# Reading a Nanobody Interface with TraR

The starting design is a 117-residue nanobody that sits against a mostly helical surface of the bacterial conjugal transfer protein TraR, using all three of its CDR loops.

Target sequence: MTKKQVEQFQEQLEEKRSKLLEQAKQTLEQEMVLSPDDRFDEVDQASSEYMQAFSFRLRGRERFLIGKIELALRKIEAGTFGLCEECDEPISLKRLQARPETPLCIQCKEAQEKEEAVYAED

Starting design: QVQLVESGGGLVQPGGSLRLSCAASRSTIRYRIVGWYRQAPGKERESVASHIGPGYILYADSVKGRFTISRDNAKNTVYLQMNSLKPEDTAVYYCTTESELTGRISWGQGTQVTVSS

A model of the two together, with the target as the first chain:
Amino acid sequence: MTKKQVEQFQEQLEEKRSKLLEQAKQTLEQEMVLSPDDRFDEVDQASSEYMQAFSFRLRGRERFLIGKIELALRKIEAGTFGLCEECDEPISLKRLQARPETPLCIQCKEAQEKEEAVYAED
Amino acid sequence: QVQLVESGGGLVQPGGSLRLSCAASRSTIRYRIVGWYRQAPGKERESVASHIGPGYILYADSVKGRFTISRDNAKNTVYLQMNSLKPEDTAVYYCTTESELTGRISWGQGTQVTVSS
Repeated sequence: MTKKQVEQFQEQLEEKRSKLLEQAKQTLEQEMVLSPDDRFDEVDQASSEYMQAFSFRLRGRERFLIGKIELALRKIEAGTFGLCEECDEPISLKRLQARPETPLCIQCKEAQEKEEAVYAED
Repeated sequence: QVQLVESGGGLVQPGGSLRLSCAASRSTIRYRIVGWYRQAPGKERESVASHIGPGYILYADSVKGRFTISRDNAKNTVYLQMNSLKPEDTAVYYCTTESELTGRISWGQGTQVTVSS
């Protein structure tokens, strides 16, 4: 992958993260019947500690998605983006274009689904 | 139907340390979110730590800097290192896993941690 391709993926991942957190923030504000004093301030919203506290309130699928996005962004910083977490082989460009946050190549993802399907039947 | 069994709980003096272990069987934890919850007498169960992935670990504010969650996928085991323990850490501690495909959270039987003042 070229440096430009990786930068494009980084932008997509950052956008997905922002959208996910904004949706979660709006849902939280609606559920709490918020006053101005209970809303997050913009200055505090940029801090790493604030982001972690906010992420702690995510639910179900959102927790898995945010975890995949954060891992993918860390891999971009480390220079390992695009490698499968299980087998360390390259993830196809087509798969990354569809789901840049995916941690697994298609083969390892299929192995995961087979393994979990067996236990779900039990 | 992952089975979780906690161990390592016990009685400890304030300022002491304990390491909890959670052995998983019947399924791998490799692809799962793993975590620790605790429940003190008369209180609601609360999340203590969540290991969402290698780059994303969350802690409750009350335990940050003192507790460390880790996982060993090869041993199918989750750990909670608890340092600088306080009386308010007294609770039953539960290991958990969460499946992405089903959304199910599996719970262990719990292990008692008592920090005597």

Numbering runs sequentially along each chain, without an antibody scheme. CDR1 reaches target Glu86 and Tyr119, CDR2 lies along target Phe56 and Ile66, and CDR3 forms salt bridges with target Arg63, Lys68 and Lys109. All structures and binding effects here are computed, not measured.

Each mutant changes the binder and is compared with the parent sequence, the best design up to that point.

## 1. L101H

Leu101 in CDR3 rests against target Glu113 and Glu116. Does L101H favour or disfavour binding?

Prediction: It does neither. Histidine keeps only the Glu116 contact, the pose shifts, and binder Ser50 and Ser99 lose their hydrogen bonds. The contacts do not explain why this costs so little. A tie leaves the parent sequence in place.

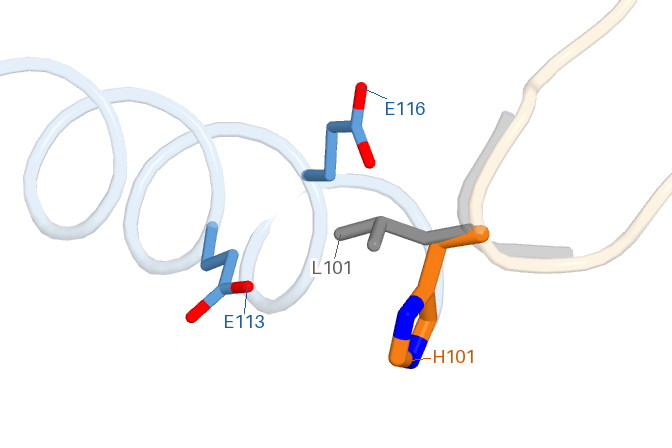
L101H beside target Glu113 and Glu116, with the old side chain gray, the new one orange and target residues blue. In every panel, a dashed line is a polar contact in that particular model; a bond that most other predictions lack is treated as absent in the text.

## 2. G55P

Gly55 in CDR2 grazes target Leu71 and Arg74. What is the expected outcome of G55P?

Prediction: Probably diminished binding. Proline meets target Glu70 and Arg74, but its ring, directly after binder Pro54, may restrict the loop too much.

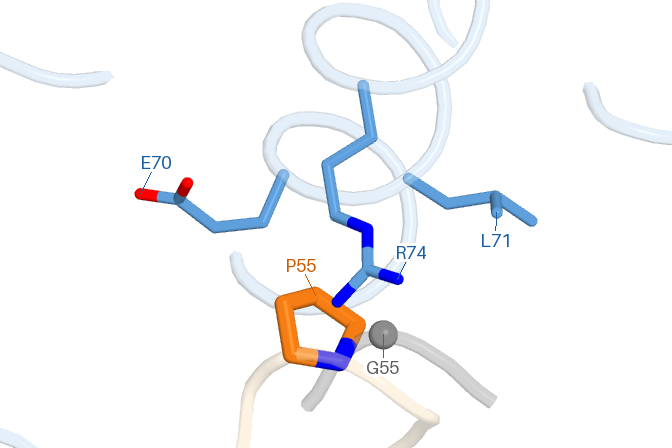
G55P with target Glu70, Leu71 and Arg74.

## 3. I52K and E100R

Ile52 in CDR2 brushes target Arg63 and Gly67. Glu100 in CDR3 lies against target Phe64 and pairs with Lys68 and Lys109. Is I52K with E100R enhancing, neutral or detrimental?

Prediction: Strongly detrimental. No reliable pose emerges. Both changes put positive charge near basic target residues, so repulsion is plausible, though their effects cannot be separated.

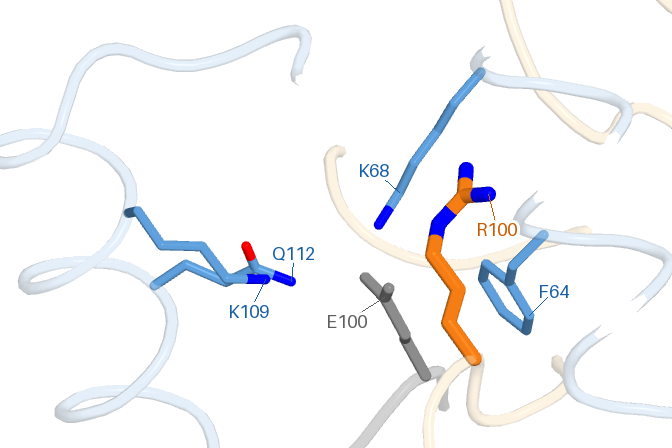
E100R laid onto the earlier pose, with target Phe64, Lys68 and Lys109.

## 4. S50D

Ser50 in CDR2 hydrogen-bonds to target Arg63. Would S50D be a gain or a loss?

Prediction: A loss. A salt bridge looks possible, yet the binder's placement becomes uncertain. Binder Glu98 already pairs with that arginine, and a second acid nearby may be hard to accommodate.

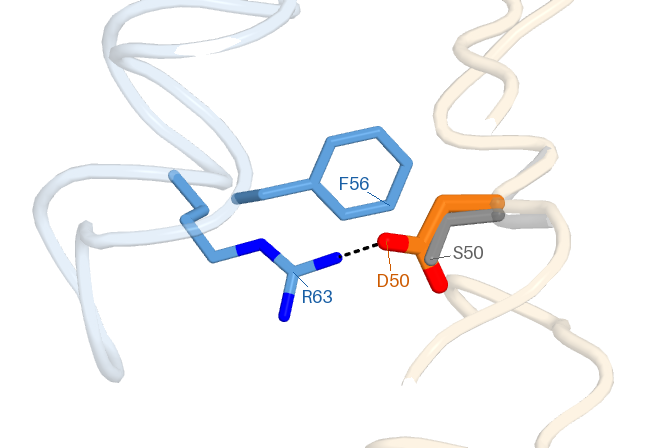
S50D with target Phe56 and Arg63.

## 5. T28S

Thr28 in CDR1 contacts target Glu115. Does T28S favour or disfavour binding?

Prediction: It does neither. Serine only skims target Glu115 and Tyr119, suggesting that threonine's methyl group contributes little.

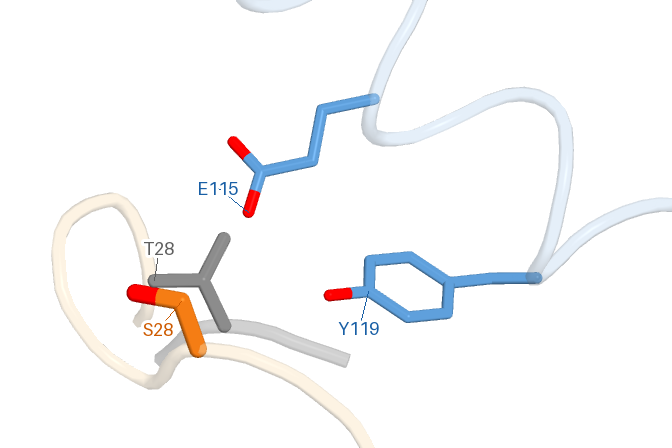
T28S with target Glu115 and Tyr119.

## 6. S27L

Ser27 in CDR1 sits against target Tyr119. What should we expect from S27L?

Prediction: Probably unchanged binding. Leucine keeps that contact, and binder Arg32 gains a salt bridge to target Glu116, without evident benefit.

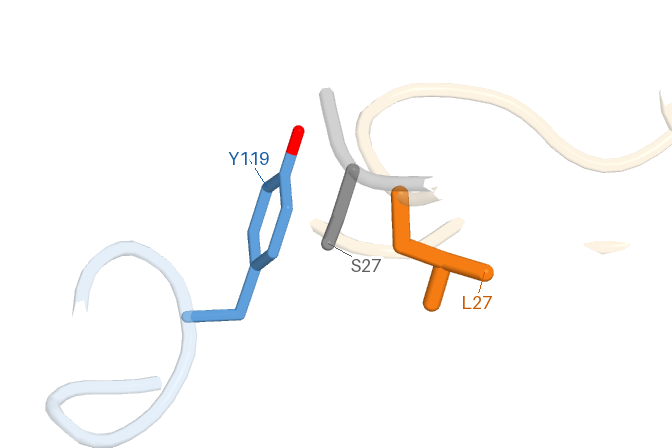
S27L with target Tyr119.

## 7. G55Q and E98Y

Binder Gly55 lightly touches target Leu71 and Arg74, while Glu98 in CDR3 pairs with target Arg63 and contacts Phe64. How would you classify G55Q with E98Y: enhancing, neutral or detrimental?

Prediction: Detrimental. The mutant has no dependable pose. Removing the acid that balances Arg63 is a likely cause, but neither change is tested alone.

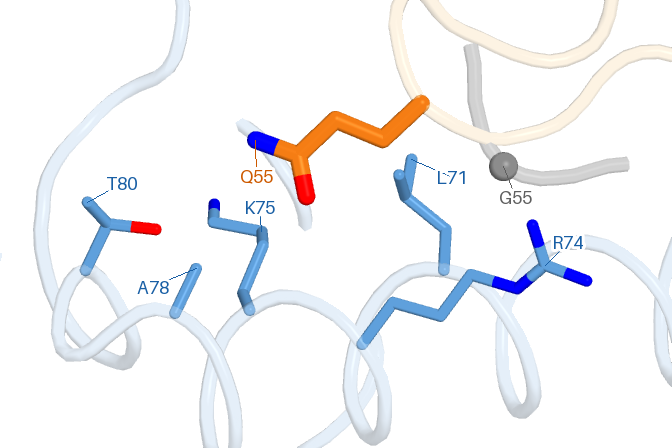
G55Q with target Leu71, Arg74 and Lys75.

## 8. G55N

Binder Gly55 still sits at the fringe of target Leu71 and Arg74. Would G55N be a gain or a loss?

Prediction: Neither one. Asparagine settles against Arg74. It can adopt backbone shapes typical of glycine, which may explain why it fares better than proline.

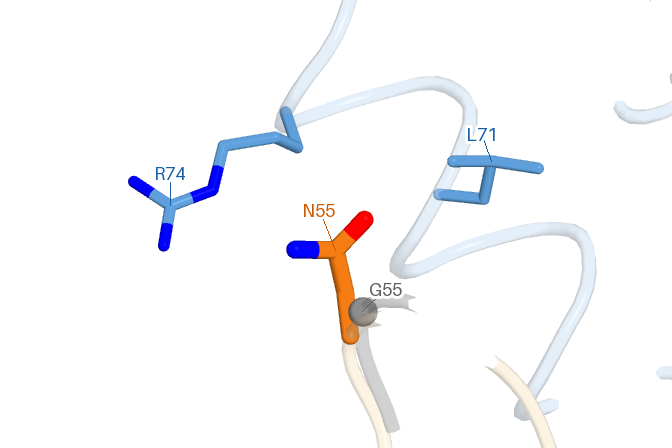
G55N with target Leu71 and Arg74.

## 9. S27Q

Return to binder Ser27, beside target Tyr119. Does S27Q favour or disfavour binding?

Prediction: It does neither. Glutamine retains the contact and hydrogen-bonds to the backbone of target Glu116, perhaps merely replacing a bond to water.

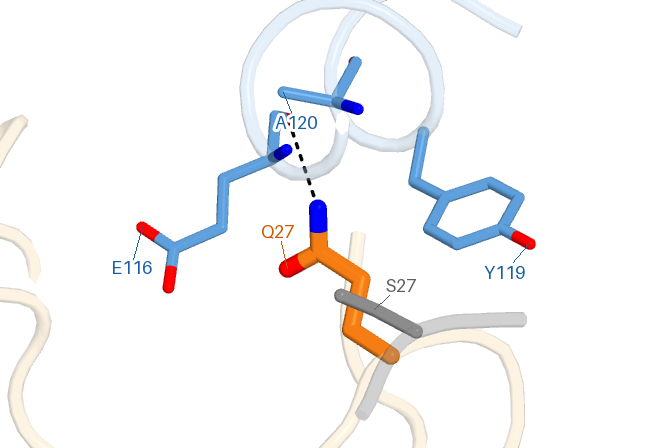
S27Q with target Glu116, Tyr119 and Ala120.

## 10. I52L and G103L

Binder Ile52 scarcely reaches target Arg63 and Gly67, and Gly103 in CDR3 has no consistent partner. What is the expected outcome of I52L with G103L?

Prediction: Probably improved binding, and this mutant becomes the parent sequence. Leu52 presses against target Arg63, while Leu103 covers target Gly60, Arg61 and Phe64. Binder Glu100 gains a hydrogen bond to target Gln112, binder Leu101 trades target Glu113 for Ala117, and binder Ser50 loses its bond to Arg63. Added nonpolar packing probably helps, though neither leucine can be credited alone.

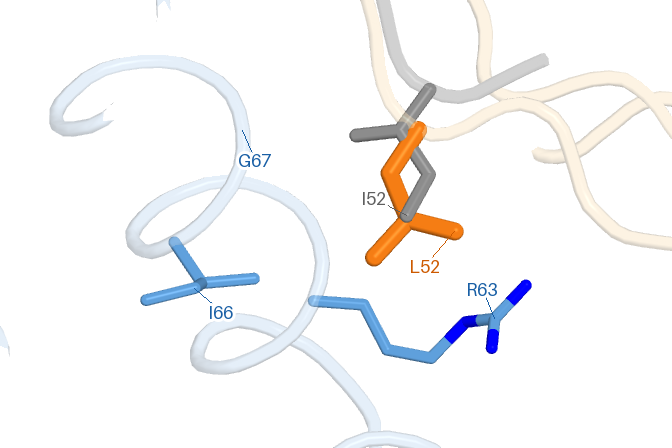
I52L with target Arg63, Ile66 and Gly67.

## 11. R26N

The backbone of Arg26 in CDR1 hydrogen-bonds to target Tyr119. Is R26N enhancing, neutral or detrimental?

Prediction: Neutral. Asparagine makes only glancing contact with Tyr119, so neither the bond nor the charge seems essential.

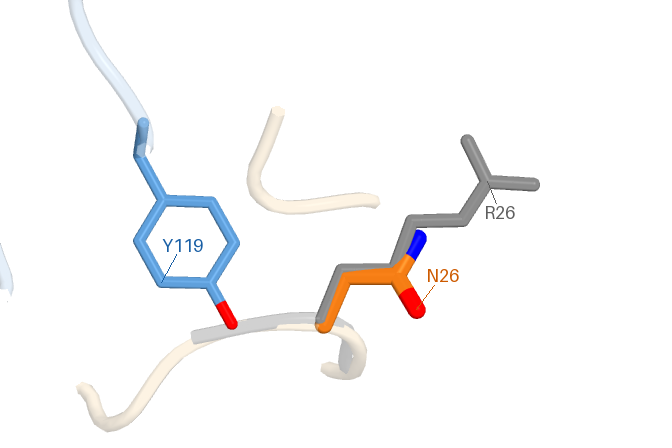
R26N with target Tyr119.

## 12. S99I

Ser99 in CDR3 hydrogen-bonds to target Glu116. Would S99I be a gain or a loss?

Prediction: A gain, and the change is carried forward. Isoleucine gives up the bond and lies against Glu116 instead. Glutamate has a nonpolar stem, and covering it may be worth more than a hydrogen bond that competes with water.

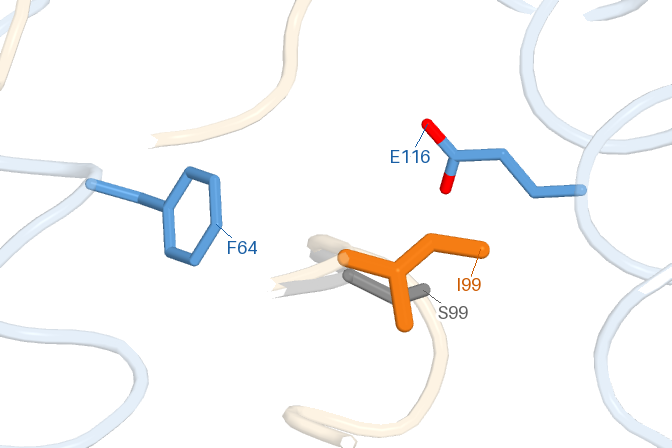
S99I with target Phe64 and Glu116.

## 13. Y31K and Y56Q

Tyr31 in CDR1 now hydrogen-bonds to target Glu86 and contacts Leu104 and Gln112. Tyr56 in CDR2 rests on target Ile66 and Glu70. Does Y31K with Y56Q favour or disfavour binding?

Prediction: It strongly disfavours binding. No convincing pose remains. Replacing both rings with flexible polar chains may undo packing at separate patches, with each change's share unknown.

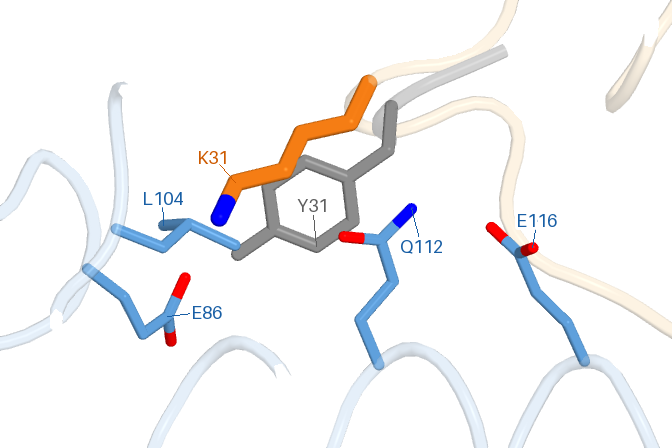
Y31K laid onto the earlier pose, with target Glu86, Leu104 and Gln112.

## 14. R104Y

Arg104 in CDR3 hydrogen-bonds to the backbone of target Ala120. What should we expect from R104Y?

Prediction: Probably greatly diminished binding. The binder can no longer be placed with confidence. Arginine's reach and charge may suit the target's acidic tail in a way tyrosine cannot.

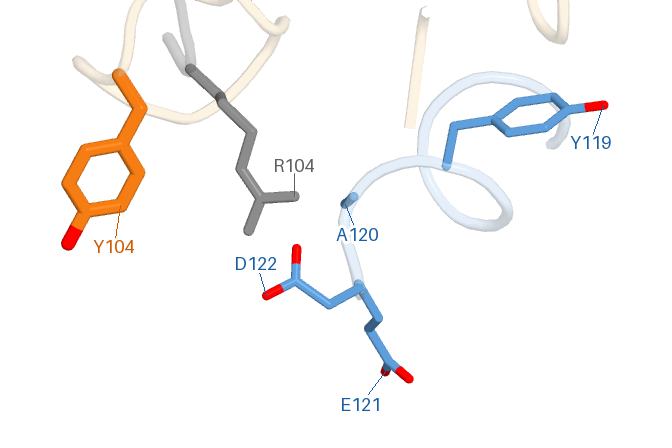
R104Y laid onto the earlier pose, with target Ala120, Glu121 and Asp122.

## 15. S27L and I99V

Binder Ser27 now hydrogen-bonds to target Glu115 and touches Tyr119, while binder Ile99 meets target Glu116. Is S27L with I99V enhancing, neutral or detrimental?

Prediction: Strongly detrimental. Leu27 contacts Glu115 and Tyr119, and Val99 contacts Glu116 and Tyr119. Binder Val2 and Arg32 join the interface, but binder positions 26, 27 and 100 lose hydrogen bonds. The neutral result for S27L alone casts suspicion on the shorter valine, although that result comes from a different parent sequence.

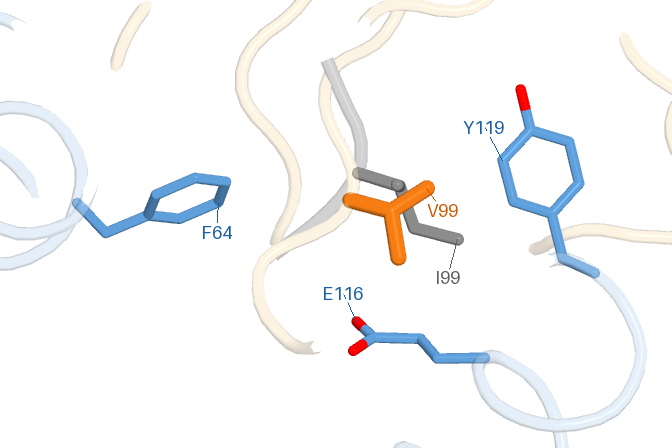
I99V with target Phe64, Glu116 and Tyr119.

## 16. T28I

Binder Thr28 now only brushes target Glu115. Would T28I be a gain or a loss?

Prediction: A loss. Isoleucine finds no lasting partner. Binder Arg26 replaces Ser27 against target Tyr119, and binder Tyr31 and Glu100 lose contacts with target Gln112. Since serine is tolerated earlier, the larger nonpolar side chain may be unsettling CDR1.

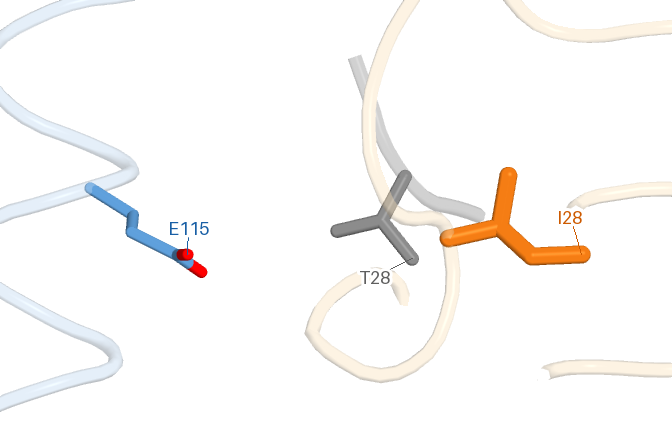
T28I with target Glu115.

## 17. Y31V and S50Y

Binder Tyr31 engages target Glu86, Leu104 and Gln112, while binder Ser50 now grazes target Phe56 and Arg63. Does Y31V with S50Y favour or disfavour binding?

Prediction: It strongly disfavours binding. Val31 makes no stable contact, and binder Glu100 loses its bond to Gln112, although binder Tyr50 and Pro54 meet target Phe56 and Arg74, respectively. Both mutants lacking Tyr31 fare badly, which suggests that it matters, but each carries a second change.

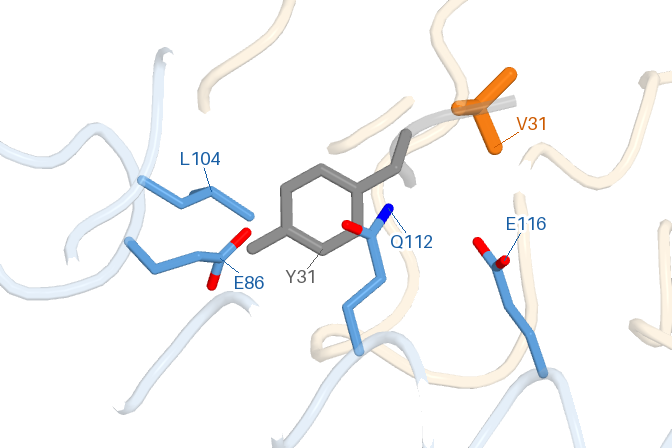
Y31V with target Glu86, Leu104 and Gln112.

## 18. L103P

Binder Leu103 spans target Gly60, Arg61 and Phe64. What is the expected outcome of L103P?

Prediction: Probably diminished binding. Proline reaches only Gly60, and the restored bond from binder Ser50 to target Arg63 does not compensate. Lost packing is a likely reason, and a stiffer backbone may contribute.

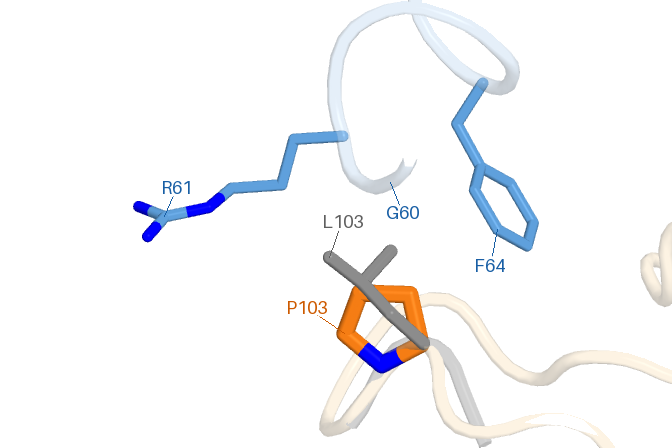
L103P with target Gly60, Arg61 and Phe64.

## 19. Y56L

Binder Tyr56 lies against target Ile66 and Glu70. Is Y56L enhancing, neutral or detrimental?

Prediction: Enhancing, and the change is kept. Leucine holds both contacts and adds target Met51. A compact aliphatic side chain may fit this partly nonpolar patch better than tyrosine's ring and hydroxyl.

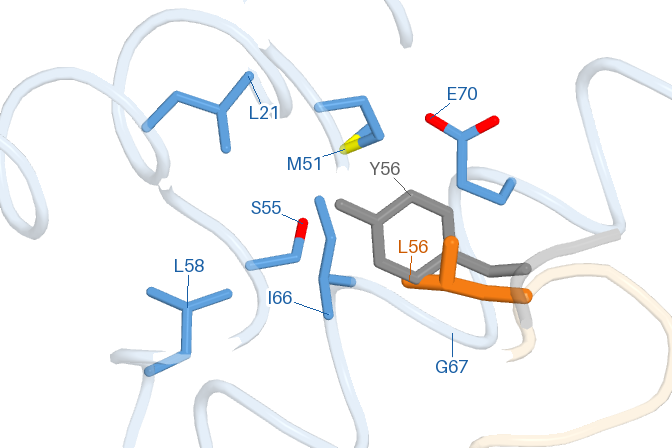
Y56L with target Met51, Ile66 and Glu70.

## What TraR wants from a binder

The best design overall carries I52L, Y56L, S99I and G103L. It is predicted to bind far better than the starting design, with a confidently modelled interface.

Final design: QVQLVESGGGLVQPGGSLRLSCAASRSTIRYRIVGWYRQAPGKERESVASHLGPGLILYADSVKGRFTISRDNAKNTVYLQMNSLKPEDTAVYYCTTEIELTLRISWGQGTQVTVSS

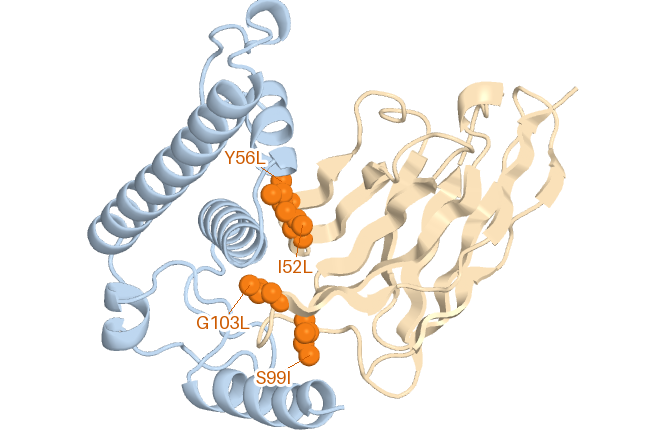
The final complex, with the target pale blue, the binder pale orange and the changed side chains as orange spheres.

The predictions favour nonpolar packing around a charged centre. Binder Glu98 and Glu100 supply acids for target Arg63, Lys68 and Lys109, and join binder Ile33 and Leu103 around target Phe64. Leucine suits binder positions 56 and 103, and isoleucine suits 99, while Leu52 is supported only as part of a pair. The predictions also favour keeping binder Arg104 and, less certainly, Tyr31. Binder positions 26, 27 and 101 tolerate the single changes tried.

On the binder, the predictions argue against proline at 55 or 103, aspartate at 50 and isoleucine at 28. The paired changes also caution against valine at 99, removing the central acids, or facing the target's basic patch with positive charge.